# Nanobody substitutions against mouse eosinophil cationic protein 2

The target is mouse eosinophil cationic protein 2, a member of the ribonuclease A family. The site spans its N-terminal helices, several strands and neighbouring loops.

Target sequence: LGQTPSQWFAIQHINNNANLQCNVEMQRINRFRRTCKGLNTFLHTSFANAVGVCGNPSGLCSDNISRNCHNSSSRVRITVCNITSRRRTPYTQCRYQPRRSLEYYTVACNPRTPQDSPMYPVVPVHLDGTF

Starting nanobody: QVQLVESGGGVVQPGRSLRLSCAASGFTFGDHYMGWYRQAPGKQRELVASIDDDGDYKNYADSVKGRFTISRDNSKNTMYLQMNSLKPEDTAVYYCAKRPEYNRNRDLYWGQGTQVTVSS

Predicted structure:
Amino acid sequence: LGQTPSQWFAIQHINNNANLQCNVEMQRINRFRRTCKGLNTFLHTSFANAVGVCGNPSGLCSDNISRNCHNSSSRVRITVCNITSRRRTPYTQCRYQPRRSLEYYTVACNPRTPQDSPMYPVVPVHLDGTF
Amino acid sequence: QVQLVESGGGVVQPGRSLRLSCAASGFTFGDHYMGWYRQAPGKQRELVASIDDDGDYKNYADSVKGRFTISRDNSKNTMYLQMNSLKPEDTAVYYCAKRPEYNRNRDLYWGQGTQVTVSS
Repeated sequence: LGQTPSQWFAIQHINNNANLQCNVEMQRINRFRRTCKGLNTFLHTSFANAVGVCGNPSGLCSDNISRNCHNSSSRVRITVCNITSRRRTPYTQCRYQPRRSLEYYTVACNPRTPQDSPMYPVVPVHLDGTF
Repeated sequence: QVQLVESGGGVVQPGRSLRLSCAASGFTFGDHYMGWYRQAPGKQRELVASIDDDGDYKNYADSVKGRFTISRDNSKNTMYLQMNSLKPEDTAVYYCAKRPEYNRNRDLYWGQGTQVTVSS
């Protein structure tokens, strides 16, 4: 894809637009994938805030292998985009139903790669869940 | 009904390779994290590798890092485990697992398993 894991995390999951429209915001994700993603969570927060969560206590991720997961300290607004079009729909035509809620989130964090900004030594690379 | 069917097991000599497949049905495969588990006789079932819904984020148990590769093809509802440089200690029944959506309070679902035996 050309982007770093943390850049891909940000593309998929960071979007602080209060009027987020799933059918619009999923287009970029689906263009990178060349398929319709079935389910995606946007966190209505900033990348810097998600980086801050990497400083919270670490714990076991949902895969029961990785121990680099960190929970947010407070809940954030989220939008979950759930596909309503057929699975084989061309990736430019995917349609979604939004579901909005207020939830805590869990991110997996790694040291930055050389291609990442040096501003953040440790960055989120994966959204492990919300709760 | 969730159905997970593993295939590709067999008997091989140490140092050889096998590729396991997991055919999935009864749920929206592309929305779920998936994993491979294994259980040797007399041992607890352990998680070997996991993969997120896109296939972009993968994790491995220390014992298999560098030798095993998990992958998925969401267009075919299939997950794979490429097992290279097999060792006798890799002998186990290997299970495909559907992990919950990223809300972590759902049960795991398992397939029937496929036997992998590594012996000289």

All structures and effects on binding are computed predictions, not measurements. Numbering runs sequentially along each chain, not by an antibody scheme. Each mutant is built from, and compared with, the best design so far.

## CDR2 and the target's first helix

The S50→A/Y57→F/R104→Q mutant's predicted affinity sinks below that of the starting design. Binder Y57 originally rests against target V125 and H126, while S50 and R104 have no stable partners. The mutant cannot be placed reliably on the target, so contacts do not explain the loss.

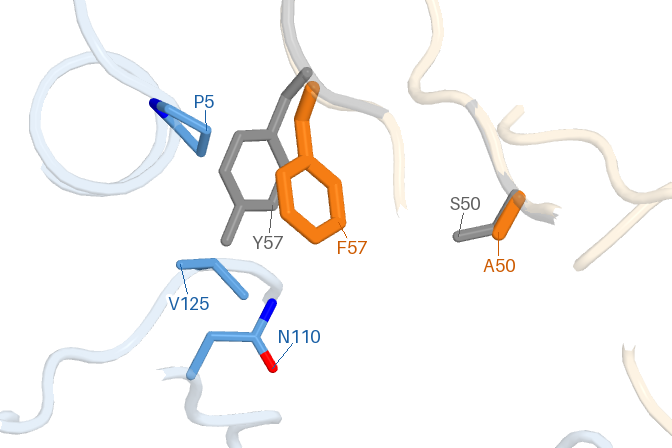
Y57→F and S50→A near target P5, N110 and V125, with the old binder overlaid on the new pose, old side chains gray, new ones orange and target residues blue. In every panel, a dashed line is a polar contact in that particular model; the text follows the consensus of the predictions, so the two can differ.

T28→D/D56→I is predicted to make a far tighter binder, and both substitutions are carried forward. D28 turns a glancing contact with target R87 into a salt bridge. I56 gives up a hydrogen bond to target W8 and lies against both P5 and W8, while binder D54 takes over the bond. Matching a charge to the arginine and a hydrophobic side chain to the two rings plausibly both help.

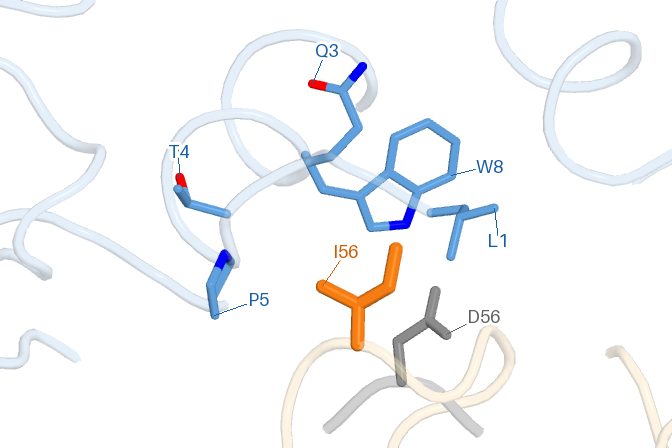
D56→I beside target Q3, T4, P5 and W8.

## The target's strands and the flanking contacts

For Y57→L/R99→G/N103→H, modelled binding is on par with the best design so far, which stays unchanged. L57 keeps target V125 but exchanges H126 for P5, and G99 loses a salt bridge to target D63. H103 retains the hydrogen bond to target T41 and adds contacts with G129 and T130, perhaps offsetting that loss.

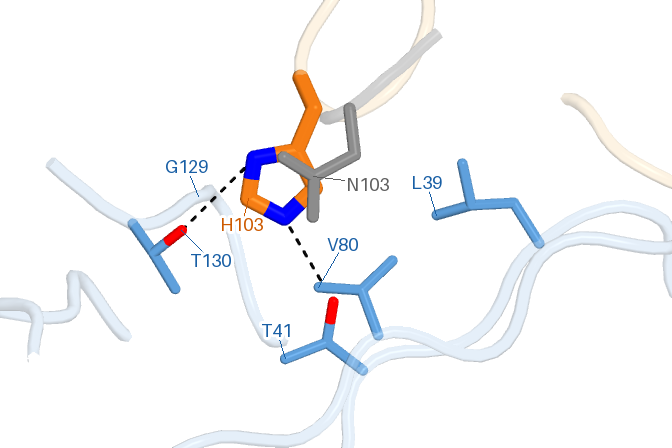
N103→H among target L39, T41, G129 and T130.

With G30→S/E101→G/N103→S applied, predicted binding is maintained, and the mutant is not adopted. S30 gains hydrogen bonds to target R33, whereas S103 loses the bond to target T41 and only grazes L39. Binder position 101 has no lasting contact either way. The gain and loss may cancel.

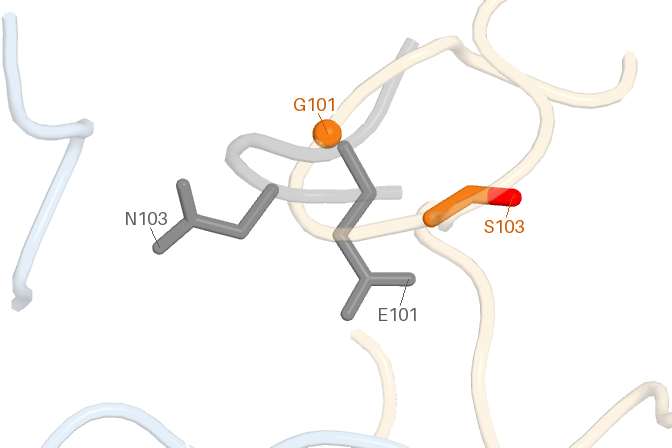
N103→S and E101→G, with the old binder overlaid on the new pose.

The D28→T/G30→S/I56→D mutant's computed affinity falls far below the best design so far. It removes the side chains that pair with target R87 and cover P5 and W8, and no dependable pose emerges. The two reversions are the likely cause, since S30 is tolerated in the preceding mutant.

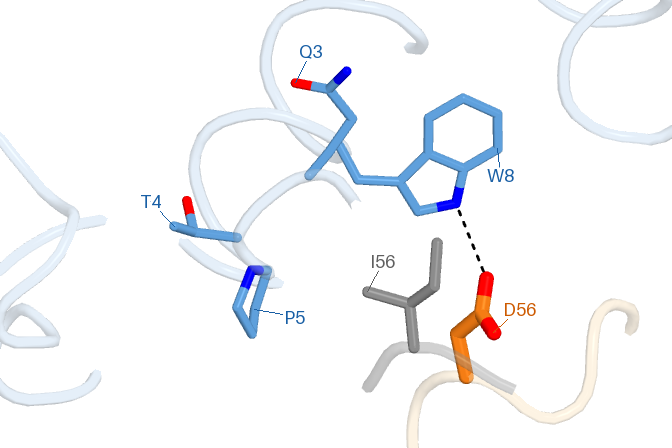
I56→D beside target Q3, T4, P5 and W8.

Y33→K/Y102→P/N103→S probably makes a looser binder, though this prediction is uncertain. K33 keeps a hydrogen bond to target H126 but lacks the aromatic ring's packing. P102 still meets target D128 and G129, while S103 loses T41. Salt bridges to target R33 and D63 also disappear, so any cost may be spread widely.

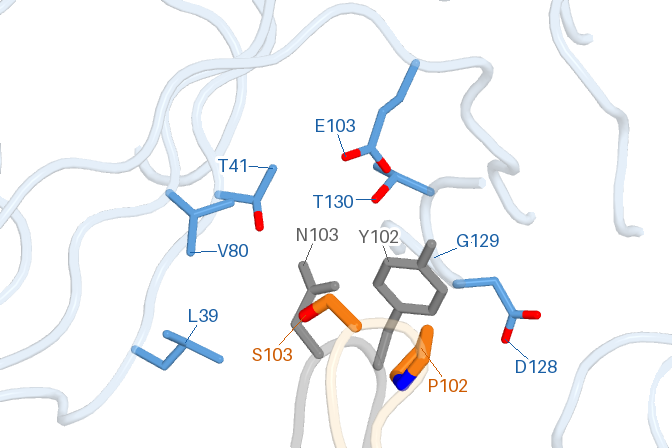
Y102→P and N103→S near target L39, T41, D128 and G129.

For D52→I/D54→E/Y102→I, predicted binding is weaker. I52 gains contact with target H126, and I102 touches target L127 and G129 instead of D128 and G129. E54 preserves the salt bridge to target R33 but loses both packing and hydrogen bonding with W8, suggesting that length matters here as well as charge.

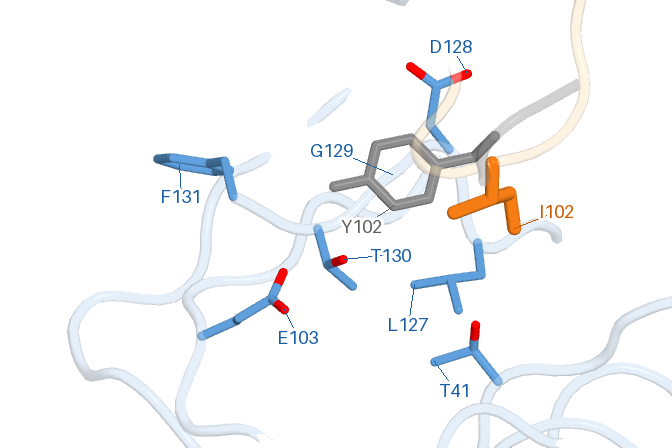
Y102→I beside target L127, D128 and G129.

With D28→T/I56→S/N103→H applied, binding is expected to be reduced. The pose shifts, T28 lets go of target R87, and S56 hydrogen-bonds to target W8 but no longer reaches P5. H103 keeps the bond to target T41 and adds packing against L39 and V80, apparently too little to compensate.

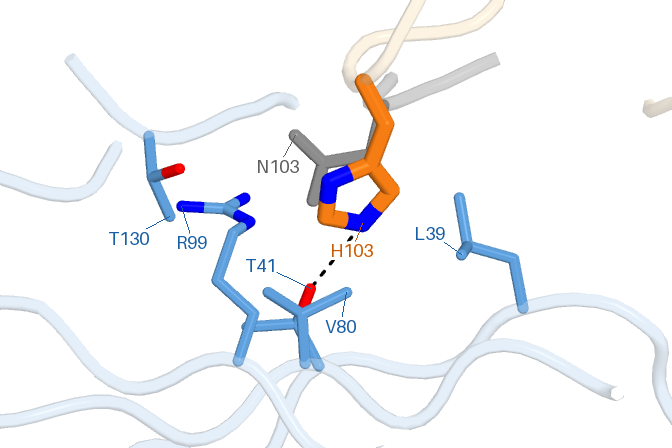
N103→H among target L39, T41 and V80.

The D28→W/Y102→T/R104→M mutant's modelled affinity drops below the best design so far. W28 still lies against target R87 but cannot pair with its charge. T102 leaves target D128 and G129 for L39, which binder position 104 no longer touches. Binder R99 also loses its salt bridge to target D63, so weaker charge pairing may contribute, despite a new bridge from binder E101 to target K37.

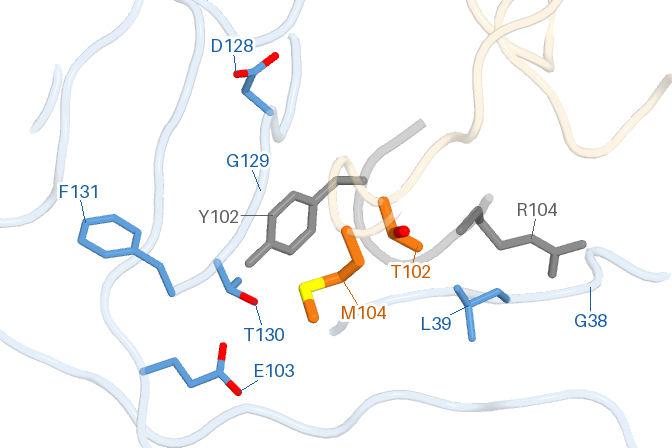
Y102→T and R104→M near target L39, D128 and G129.

D31→E/I56→K/Y102→L is predicted to loosen binding. E31 keeps the salt bridge to target R33 but loses the one to R87. K56 stays on target W8 and trades P5 packing for a hydrogen bond to Q3, possibly a poor exchange on this nonpolar patch. L102 retains the tyrosine's partners and adds target S62.

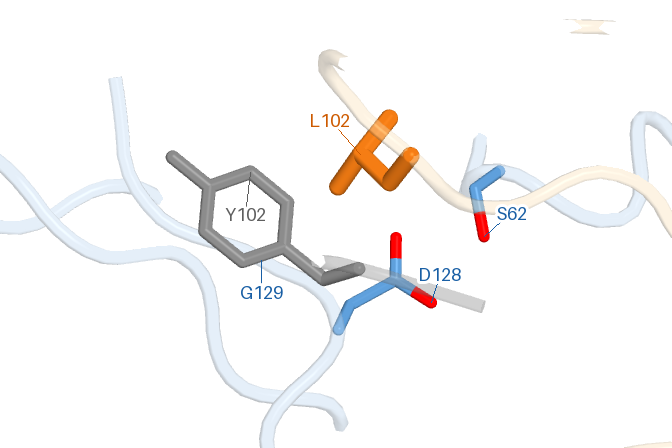
Y102→L near target S62, D128 and G129, with the old binder overlaid on the new pose.

## CDR3 and the binder's tyrosines

For Y102→P/N103→E/N105→S, computed binding is stronger, and this becomes the best design so far. E103 replaces the hydrogen bond to target T41 with one to T130 and forms a salt bridge with target R99. P102 only brushes target D128, and binder position 105 remains without a steady partner. The new charge pair is the likeliest explanation, although it is not tested alone.

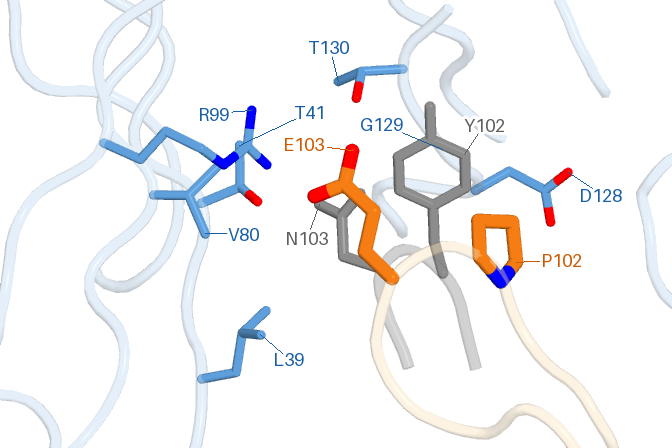
Y102→P and N103→E near target T41, R99, D128 and T130.

With Y57→S/R104→L applied, modelled binding holds level, and neither substitution is kept. S57 gives up most of the tyrosine's contact with target A108, V125 and H126, and L104 loses a hydrogen bond to the target L39 backbone. The pose shifts, bringing framework Y37 and R45 onto target D63 and I65, which may compensate.

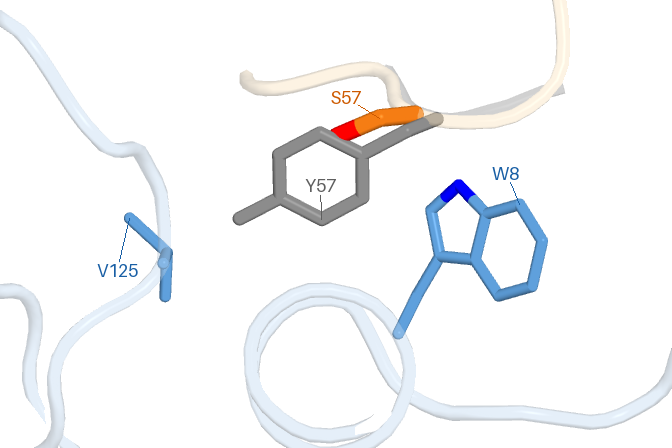
Y57→S near target W8 and V125, with the old binder overlaid on the new pose.

The G30→S/Y33→P/R104→Y mutant's predicted affinity sinks far below the best design so far. S30 bonds to target R33 and Y104 preserves the contacts with target L39, but P33 loses target H126. Proline may also distort CDR1, and the salt bridges from binder D54 and E103 to target R33 and R99 vanish.

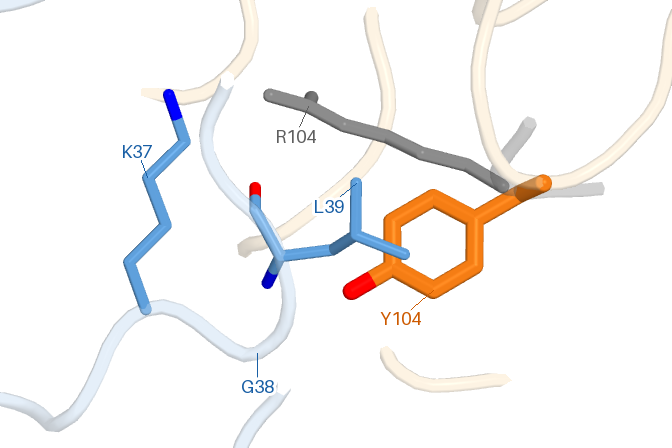
R104→Y beside target K37, G38 and L39.

## Around target W8, R33 and K37

G30→S/D53→E/P100→K is expected to make a tighter binder, and all three substitutions are carried forward. S30 makes a backbone hydrogen bond with target R33, which the glycine only grazes. E53 loses a salt bridge to target K37, and K100, like the proline, has no stable partner. These local changes explain little. The benefit may come from a shifted pose, in which binder Y37 bonds to target D63 and binder D54 regains packing against target R33.

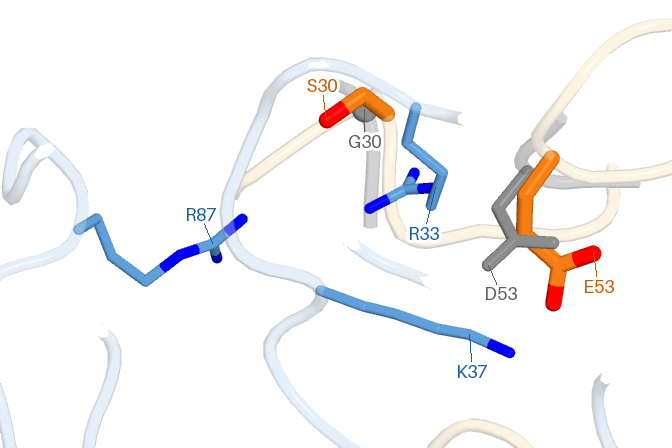
D53→E and G30→S near target R33, K37 and R87.

For D54→Y/E103→S, predicted binding is far weaker. Y54 reaches more target residues, including Q12, F32 and K37, but forfeits the R33 salt bridge and W8 hydrogen bond. S103 loses the glutamate's bonds, which in the current pose go to target K37, T41 and T130. Broader contact apparently cannot replace two well-placed carboxylates.

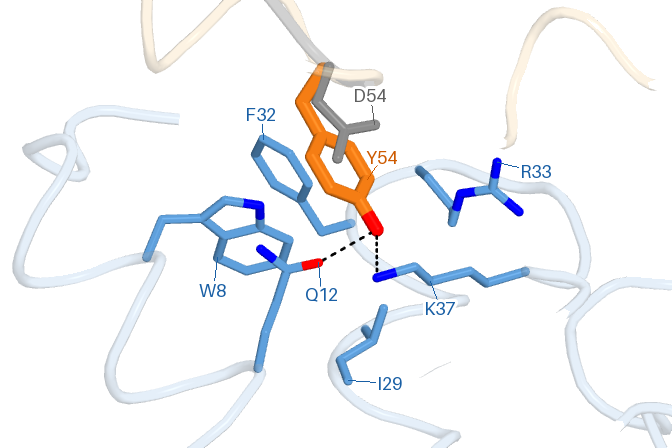
D54→Y among target W8, Q12, F32, R33 and K37.

With I56→T/R104→H applied, computed binding is sharply reduced. The smaller, more polar T56 keeps target P5 and W8 but loses F32. H104 relieves a close approach of like charges at target R99, yet loses a salt bridge to target E103. Binder Y37 also leaves target D63. Either substitution could be responsible.

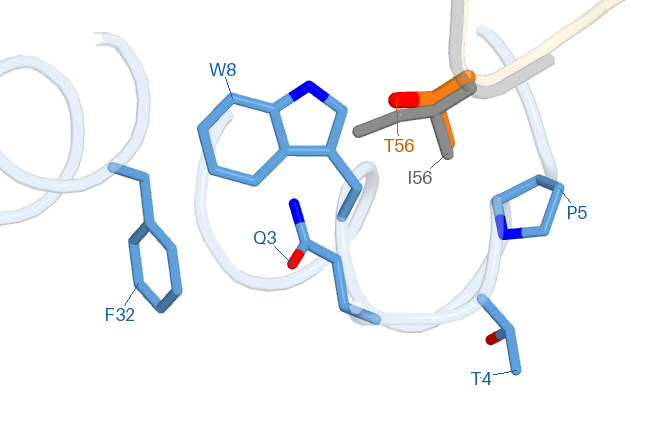
I56→T beside target P5, W8 and F32.

## What the target wants from a binder

The best design overall carries T28→D/G30→S/D53→E/D56→I/P100→K/Y102→P/N103→E/N105→S. It has a confidently modelled interface and is predicted to bind far better than the start.

Final sequence: QVQLVESGGGVVQPGRSLRLSCAASGFDFSDHYMGWYRQAPGKQRELVASIDEDGIYKNYADSVKGRFTISRDNSKNTMYLQMNSLKPEDTAVYYCAKRKEPERSRDLYWGQGTQVTVSS

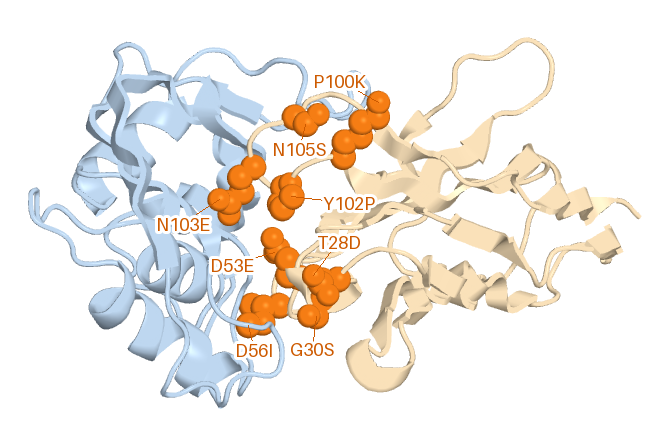
The final complex, with the target pale blue, the binder pale orange and side chains that differ from the start as orange spheres.

Because substitutions come in groups, preferences at single positions are inferences. The predictions favor acidic side chains facing this cationic target: binder D28 and D31 at target R87, binder D31 and D54 at target R33, and binder E103 at target K37 or R99, depending on the pose. They also favor hydrophobic I56 against target P5, W8 and F32, and aromatic Y33 against target H126. Framework Y37 and R45 extend the interface to target D63 and I65, while binder position 57 appears to tolerate smaller side chains.

The predictions argue against polar or charged residues at binder position 56, removing the acid at 28 or 103, enlarging D54, and replacing Y33, especially with proline. Added contacts seem a poor trade when they displace these charge pairs or uncover the nonpolar patch.